Interviewer: What is the target, and where does the antibody sit?

Designer: It is dihydroneopterin aldolase from Halobacteriales. The site spans several strands and neighbouring helices, a surface rich in glutamate and aspartate with a few valines among them. All structures are computed, and effects on binding are judged by a model rather than measured.

Interviewer: The target sequence is: MEPTTRDAACFEAGIKFGALYHQFAGTPVSPESADSLERAIEESIENQPSCESVEVDILTDKLEDEIEHGYTELTGRYMEVEIVIDHEGTEVVTKMEMEDGYPLMKIESVRKE

The starting antibody variable domains are: VH: QVQLQESGPGLVKPSETLSLTCTVSGFSVWAFIYHWVRQAPGKGLEWLGVIDRDEDTLYNTPFTSRLTISVDTSKNQFSLKLSSVTAADTAVYYCAKKRLRRGFHWGQGTLVTVSS VL: EIVLTQSPDFQSVTPKEKVTITCRASQSVGYLLHWYQQKPDQSPKLLIKHARQLLSGIPSRFSGSGSGTDFTLTINSLEAEDAATYYCQQVYTSAHTFGQGTKLEIK

Structure prediction before any mutation:
């Protein structure tokens, strides 16, 4: 059975999330550097094919609870992410946020023109 | 970068309907959640309402009978209609996109004057 | 409906002084409170997100504190360019309401 355009678009969204997480998890972060890191993550992932928009919100109140020596390591617990993919006319909105102690990645919507 | 541009008539007569559009550039209008905010001259910011990706709306309580927010995907726009306006509805009207960081990306704002 | 009450409504201040603005929410909003600066004829500018997180490009003299119902914006050494109106905004509910504003003027 041939994959649909919708299947391919959702797969691209998963790839973009995987790339974001693996590239940036473990990066040193502090409340002072959070906004610059957000922008760096957004720009890095937005430059990839089919990626329309990446928004990252690093939760600095959560960082402050975990900081040793002025920084901690970025994990999914400390961020919310939204990625919008447009793949061959199919638009996928995905989101990551904490649910029940776990940074849960979800497809919010899939829409084609 | 997303850009938001308000447009509509600058003058509306009392009892008529104020109608504004916000043109979204750089992204599909369906990608985000949108709000309208207004500010009467010399007054504070007043939140009017929101439309989500599913076209579900929530309006500020004083406006529930008069306010309609909608989306036109063919023009990549969302809009505001406020019926039965009075001089109290004179304000700068801003369209805004919700940011994941729980703030707004604002349009430039457009002044609407309600006068005979 | 969550009501945000700012204090003071207006303050005339001397440069280099420390300025404190408060925002009280009618019910808890956790850390989901933002601070904006607005100068005449301009759109509001986000200064601080999530009660305490200073945005890139905002001078370090600005800081925020608080959680739940009581929040504070502090300007540690006021500059002339800080004369503006400041608003708090809650984003705990879908109805992203604002405080009534605090206007700062330079003496």
């Amino acid at each position: 059975m041939e994959p649909t355009t919708r299947d391919a678009a959702c797969f691209e969204a998963g790839i973009k999330f995987g790339a974001l997480y693996h590239q940036f998890a473990g990066t040193p972060v502090s409340p002072e550097s959070a906004d610059s890191l957000e922008r760096a993550i957004e720009e890095s992932i937005e430059n990839q094919p089919s990626c329309e928009s990446v928004e990252v919100d690093i939760l600095t109140d959560k960082l402050e609870d975990e900081i040793e020596h002025g920084y901690t390591e970025l994990t999914g617990r400390y961020m919310e992410v939204e990625i919008v993919i447009d793949h061959e006319g199919t638009e996928v909105v995905t989101k990551m946020e904490m649910e029940d102690g776990y940074p849960l990645m979800k497809i919010e919507s899939v829409r084609k023109e | 970068q997303v850009q938001l541009q308000e447009s509509g008539p600058g003058l509306v007569k009392p009892s008529e309907t104020l109608s504004l559009t916000c043109t979204v550039s750089g992204f599909s209008v369906w990608a985000f959640i949108y709000h309208w905010v207004r500010q009467a001259p010399g007054k504070g910011l007043e939140w009017l309402g929101v439309i989500d990706r599913d076209e579900d709306t929530l309006y500020n309580t004083p406006f529930t009978s008069r306010l309609t927010i909608s989306v036109d995907t063919s023009k990549n726009q969302f809009s505001l209609k406020l019926s039965s306006v009075t001089a109290a509805d004179t304000a700068v009207y801003y369209c805004a996109k919700k940011r994941l960081r729980r703030g707004f990306h604002w349009g430039q704002g457009t002044l609407v004057t309600v006068s005979s | 409906e969550i009501v945000l009450t700012q204090s003071p409504d207006f303050q005339s201040v001397t440069p280099k002084e420390k300025v404190t603005i408060t925002c009280r929410a009618s019910q808890s909003v956790g850390y989901l409170l933002h601070w904006y600066q607005q100068k005449p004829d301009q759109s509001p500018k986000l200064l601080i997100k999530h009660a305490r997180q200073l945005l890139s490009g905002i001078p370090s003299r600005f800081s925020g504190s608080g959680s739940g119902t009581d929040f504070t914006l502090t300007i540690n050494s006021l500059e002339a360019e800080d004369a503006a109106t400041y608003y708090c905004q809650q984003v705990y509910t879908s109805a992203h309401t604002f405080g009534q504003g605090t206007k700062l003027e330079i003496k």

How are residues identified?

Designer: Numbering runs sequentially along each chain. Antibody residues are marked heavy or light; all others belong to the target. Each mutant is made from and compared with the current lead, initially the starting antibody.

Interviewer: What happens with phenylalanine in place of light Tyr31, which rests against Asp61?

Designer: Predicted affinity decreases, so tyrosine stays. The hydroxyl may matter, but the mutant has no reliable modelled position to show why.

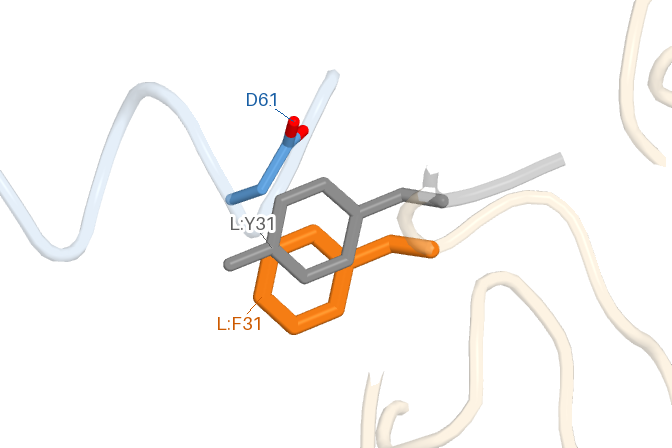
Phenylalanine (orange) in place of light Tyr31 (gray), beside target Asp61 (blue). These views use one predicted model apiece and draw its polar contacts as dashes; the text follows the consensus of the predictions, so the two can differ.

Interviewer: And lysine in place of heavy Arg102, which has no consistent partner?

Designer: It is predicted to bind far more tightly and becomes the current lead. Lysine forms salt bridges with Glu38 and Glu42, hydrogen-bonds to the Val56 backbone and touches Asp57. Its compact charged tip may suit this acidic cluster better.

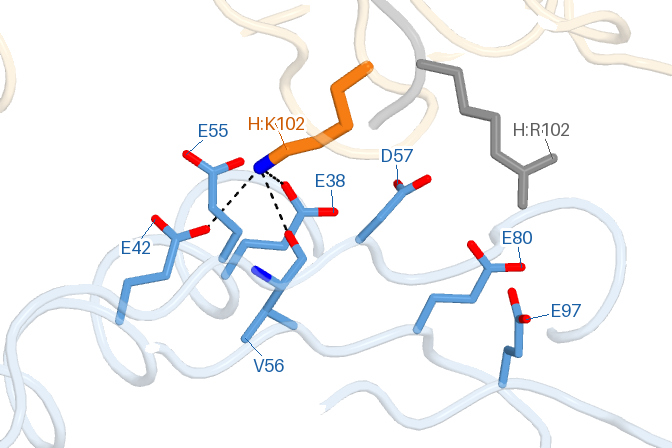
Lysine in place of heavy Arg102, near target Glu38, Glu42, Val56 and Asp57.

Interviewer: Heavy Ser28 hydrogen-bonds to Glu91, and light Arg52 pairs with Glu64. What about arginine in place of the first and asparagine in place of the second?

Designer: Together they are predicted to boost binding, and both carry forward. Heavy Arg28 lies against Glu91, while light Asn52 touches Pro31 and hydrogen-bonds to Thr60 and Glu64. This mutant alone cannot divide the credit.

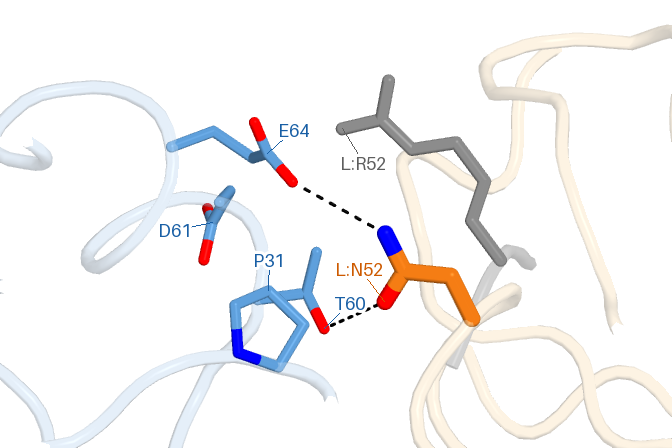
Asparagine in place of light Arg52, near target Pro31, Thr60 and Glu64.

Interviewer: Heavy Arg53 has a salt bridge to Glu82 and a backbone hydrogen bond with Arg111. How does glutamine fare in its place?

Designer: The mutant is predicted to bind worse and is set aside. Glutamine only grazes Lys95 and Arg111, and heavy Lys97 loses its bridge to Glu55. Positive charge probably matters here.

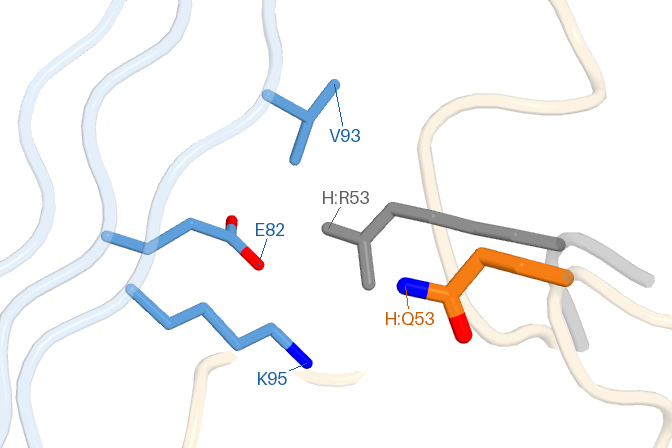
Glutamine in place of heavy Arg53, near target Glu82, Val93 and Lys95.

Interviewer: What about tyrosine in place of heavy Phe27, with glutamate in place of heavy Trp30?

Designer: The phenylalanine touches Glu52 and Ser53; the tryptophan hydrogen-bonds to Glu91 and leans on Arg111. Predicted affinity decreases, and neither mutation is kept. Tyrosine gains a hydrogen bond to Asp86, but glutamate makes only a backbone bond with Arg111. Losing the large ring may outweigh the gain.

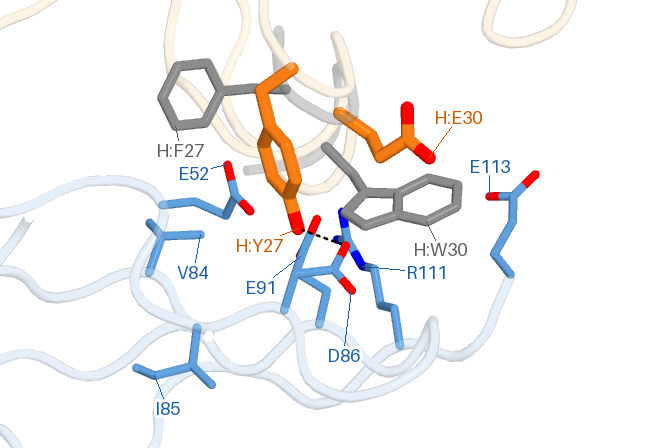
Tyrosine and glutamate in place of heavy Phe27 and Trp30, near target Glu52, Asp86, Glu91 and Arg111.

Interviewer: And asparagine in place of heavy Phe32, which just brushes Ser53, Glu82 and Val84?

Designer: That is predicted to diminish binding greatly, so phenylalanine remains. No dependable complex emerges. Such sparse contacts don't explain the loss; perhaps the ring supports its loop's shape.

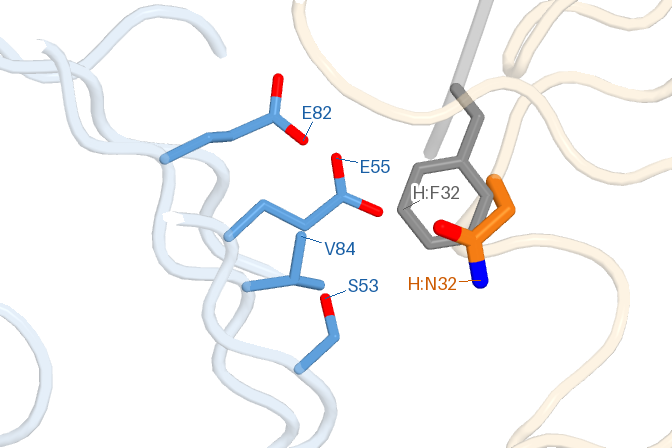
Asparagine in place of heavy Phe32, near target Ser53, Glu82 and Val84.

Interviewer: How about glutamate in place of heavy Phe27, plus tyrosine in place of light Leu54?

Designer: The ring sits against Glu52 and Ser53, while the leucine skims Pro31 and Asp35. This mutant is predicted to bind far more weakly and is dropped. Its placement is uncertain. Repulsion from Glu52 is plausible, though either mutation could be responsible.

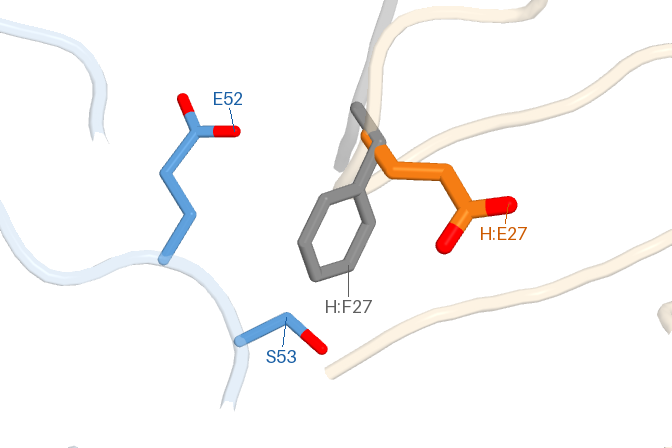
Glutamate in place of heavy Phe27, overlaid on the earlier pose beside target Glu52 and Ser53.

Interviewer: Suppose serine returns in place of heavy Arg28, which lies against Glu91?

Designer: Predicted affinity decreases sharply, so the current lead stands. Serine regains its hydrogen bond to Glu91, but heavy Lys102 loses a bridge to Glu55 and its packing against Val56. Arginine's charge may help on this acidic surface, and it probably drove the earlier paired gain.

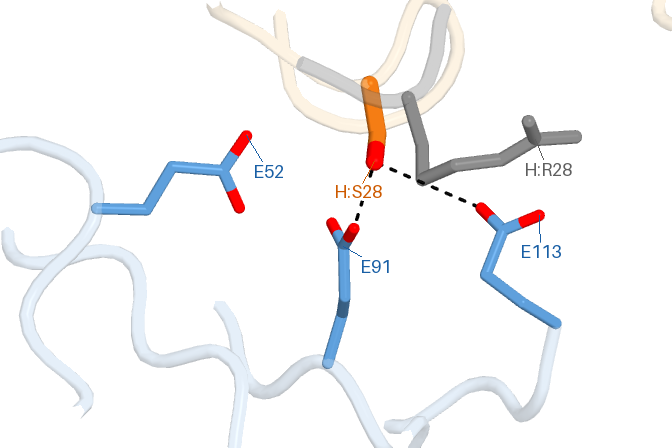
Serine in place of heavy Arg28, near target Glu52, Glu91 and Glu113.

Interviewer: What about aspartate in place of heavy Arg53 and lysine in place of heavy Leu100?

Designer: The arginine pairs with Glu82, and the leucine lies across two strands, covering Glu55 to Asp57 and Glu80 to Glu82. The mutant is predicted to bind much worse, and neither mutation survives. No trustworthy arrangement appears. Aspartate may repel Glu82, while lysine may fit less snugly than branched leucine.

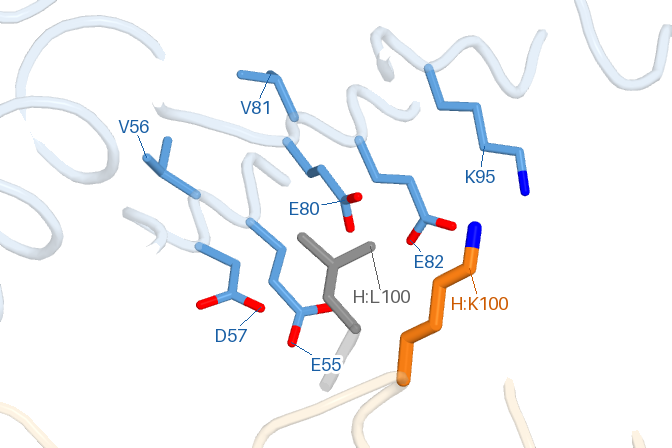
Lysine in place of heavy Leu100, near target Glu55 to Asp57 and Glu80 to Glu82.

Interviewer: And arginine in place of heavy Lys102, with serine in place of light Thr93?

Designer: The lysine bridges to Glu38, Glu42 and Glu55; the threonine has no regular partner. Predicted affinity decreases steeply, so both stay. Arginine reaches Glu38 and Glu42 but loses Glu55 and the packing against Val56 and Asp57, while serine remains unengaged. Given the earlier single mutation, arginine is the likely cause.

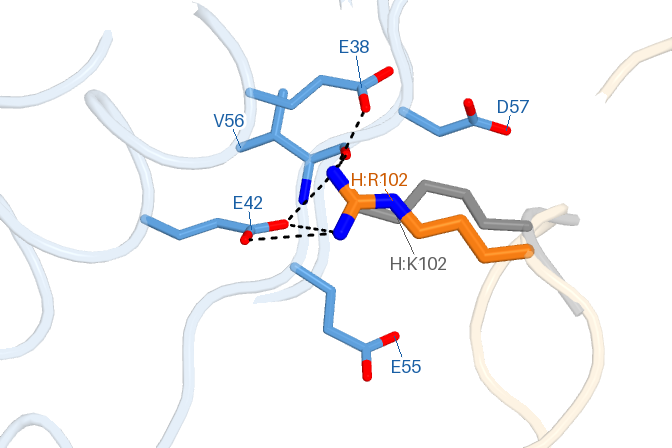
Arginine in place of heavy Lys102, near target Glu38, Glu42 and Glu55.

Interviewer: What of serine in place of heavy Arg28, together with valine in place of heavy Ala31?

Designer: The arginine touches Glu91, and the alanine scarcely reaches Glu91 and Val93. Predicted affinity increases, making this the current lead. Serine hydrogen-bonds to Glu91, valine nestles against Val84 and Val93, and heavy Trp30 and heavy Arg53 also gain contact with Val93. Since serine alone is unfavorable, valine earns the credit, probably by filling out a hydrophobic patch.

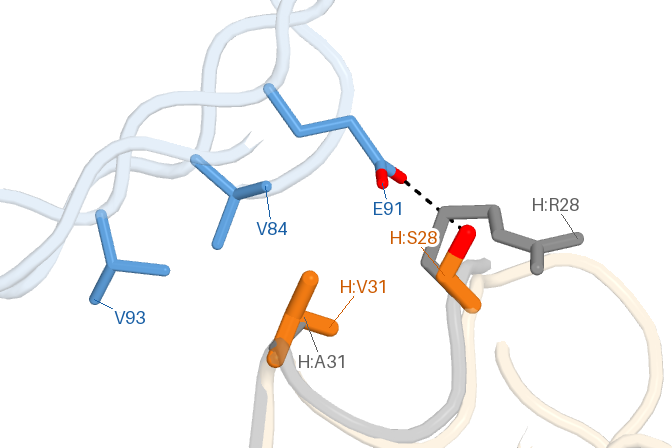
Serine and valine in place of heavy Arg28 and Ala31, near target Val84, Glu91 and Val93.

Interviewer: How about threonine in place of light Leu54 and glycine in place of light Ser56?

Designer: The leucine grazes Pro31, Glu32 and Asp35; the serine hydrogen-bonds to Asp35 and Arg39. Predicted affinity is essentially unchanged, and the current lead holds. Threonine bonds to the backbone at Pro31 and Glu32, while glycine gives up serine's bonds, so the effects may cancel.

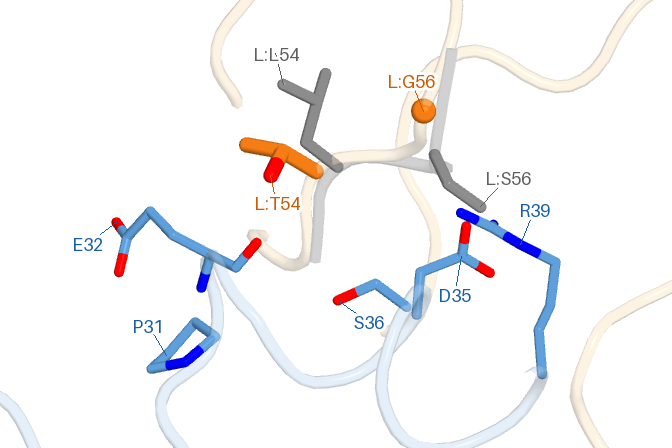
Threonine and glycine in place of light Leu54 and Ser56, near target Pro31, Glu32, Asp35 and Arg39.

Interviewer: Heavy Trp30 now contacts Glu91, Val93, Ser109 and Arg111. What does asparagine do in its place?

Designer: It is predicted to diminish binding severely, so tryptophan stays. Of those contacts, only Arg111 remains. A small amide probably cannot cover the same surface.

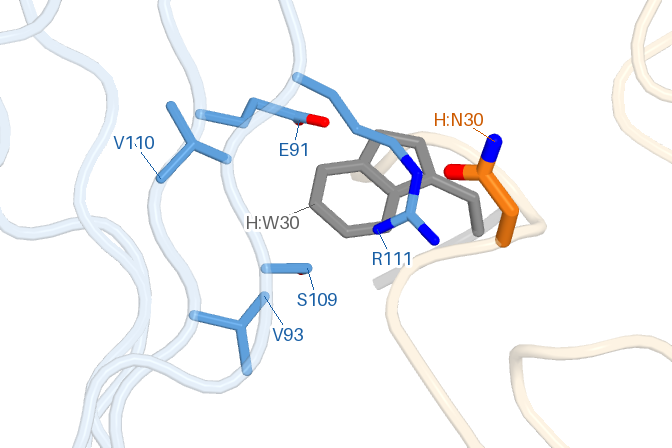
Asparagine in place of heavy Trp30, near target Glu91, Val93, Ser109 and Arg111.

Interviewer: And lysine in place of that tryptophan, with asparagine in place of heavy Ser28, another partner of Glu91?

Designer: The mutant is predicted to bind much more weakly and is discarded. Both new residues merely skim the target, and both hydrogen bonds to Glu91 vanish. The effects aren't separated, but every mutant lacking this tryptophan suggests that its broad ring matters.

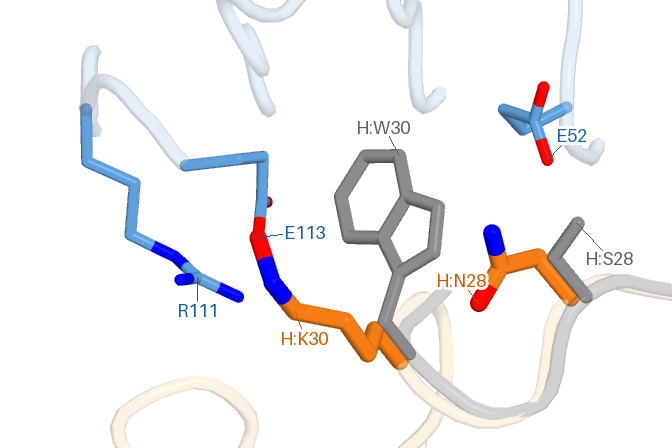
Lysine and asparagine in place of heavy Trp30 and Ser28, near target Glu52, Arg111 and Glu113, with the old binder overlaid on the new pose.

Interviewer: What about aspartate in place of heavy Leu100, which spans the strands around Val56 and Val81?

Designer: Predicted affinity decreases greatly, and leucine is retained. The model cannot settle on a complex. Aspartate probably sacrifices nonpolar packing while pushing negative charge among the target's acids.

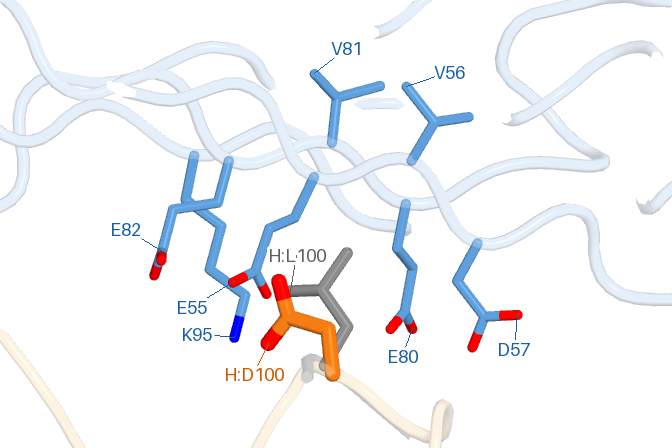
Aspartate in place of heavy Leu100, near target Glu55, Asp57, Glu80 and Glu82.

Interviewer: And glycine in place of heavy Glu55, with serine in place of light Asn52?

Designer: The antibody's glutamate has no lasting contact, whereas the asparagine hydrogen-bonds to Thr60 and Glu64. The pair is predicted to diminish binding and is left behind. Neither replacement engages the target steadily. Serine may be too short, though glycine could also loosen its loop.

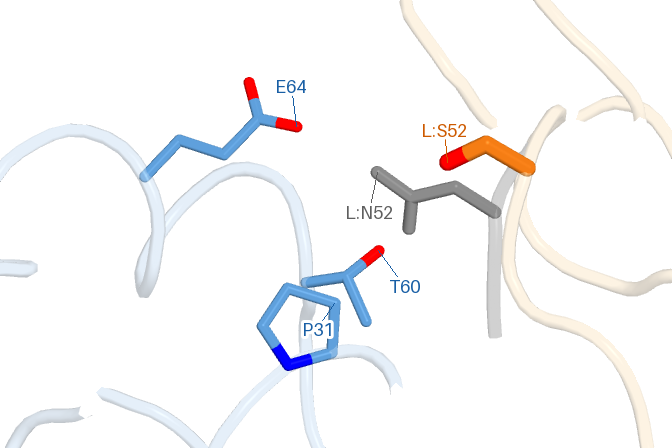
Serine in place of light Asn52, near target Pro31, Thr60 and Glu64.

Interviewer: What about alanine in place of heavy Arg99 and threonine in place of heavy Arg101?

Designer: These arginines bridge to target Glu55 and Glu80, respectively. The mutant is predicted to bind far worse, so both remain. Alanine still touches Glu55 and threonine hydrogen-bonds to Asp57, but neutral contacts apparently cannot replace the salt bridges.

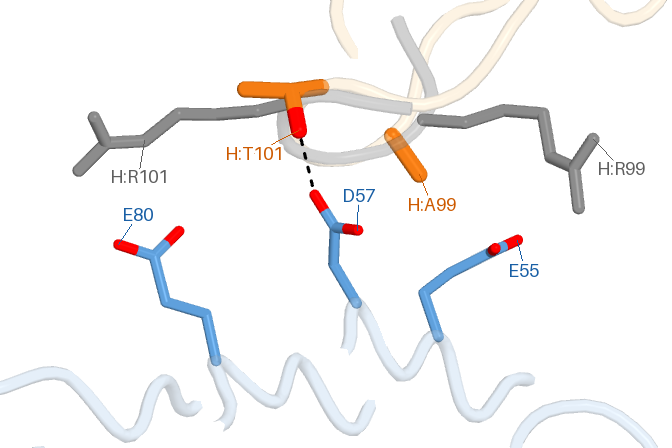
Alanine and threonine in place of heavy Arg99 and Arg101, near target Glu55, Asp57 and Glu80.

Interviewer: Which design comes out best overall?

Designer: It has valine in place of heavy Ala31, lysine in place of heavy Arg102 and asparagine in place of light Arg52. It is predicted to bind far more tightly than the start, with a confidently modelled interface.

Its sequence is: VH: QVQLQESGPGLVKPSETLSLTCTVSGFSVWVFIYHWVRQAPGKGLEWLGVIDRDEDTLYNTPFTSRLTISVDTSKNQFSLKLSSVTAADTAVYYCAKKRLRKGFHWGQGTLVTVSS VL: EIVLTQSPDFQSVTPKEKVTITCRASQSVGYLLHWYQQKPDQSPKLLIKHANQLLSGIPSRFSGSGSGTDFTLTINSLEAEDAATYYCQQVYTSAHTFGQGTKLEIK

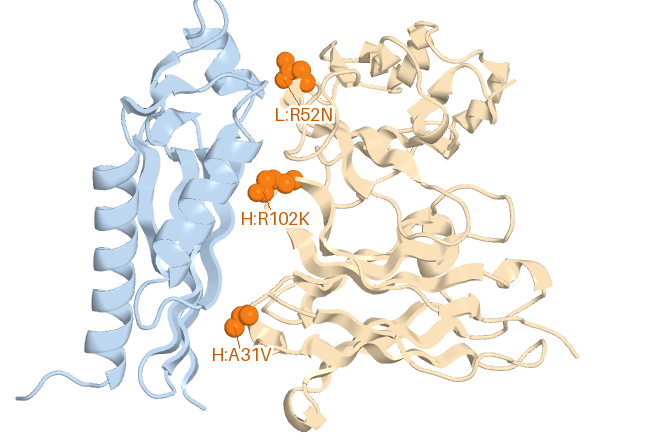
The final complex, with target pale blue, antibody pale orange and side chains differing from the start as orange spheres.

Interviewer: So what does this target want from a binder?

Designer: The predictions favor well-placed positive charges around nonpolar contacts. On the heavy chain, Arg53 meets target Glu82, Lys97 and Arg99 meet target Glu55, and Arg101 meets target Glu80. At heavy position 102, lysine suits Glu38 and Glu42 better than arginine does.

For packing, they favor heavy Leu100 across the strands, heavy Val31 against Val84 and Val93, and aromatic rings at heavy Trp30 and heavy Phe32. Light Tyr31 and light Asn52 supply polar groups near Thr60 and Glu64.

They argue against adding acids beside the target's own, neutralizing the salt-bridging arginines, or trading those leucine and aromatic side chains for small polar or charged ones.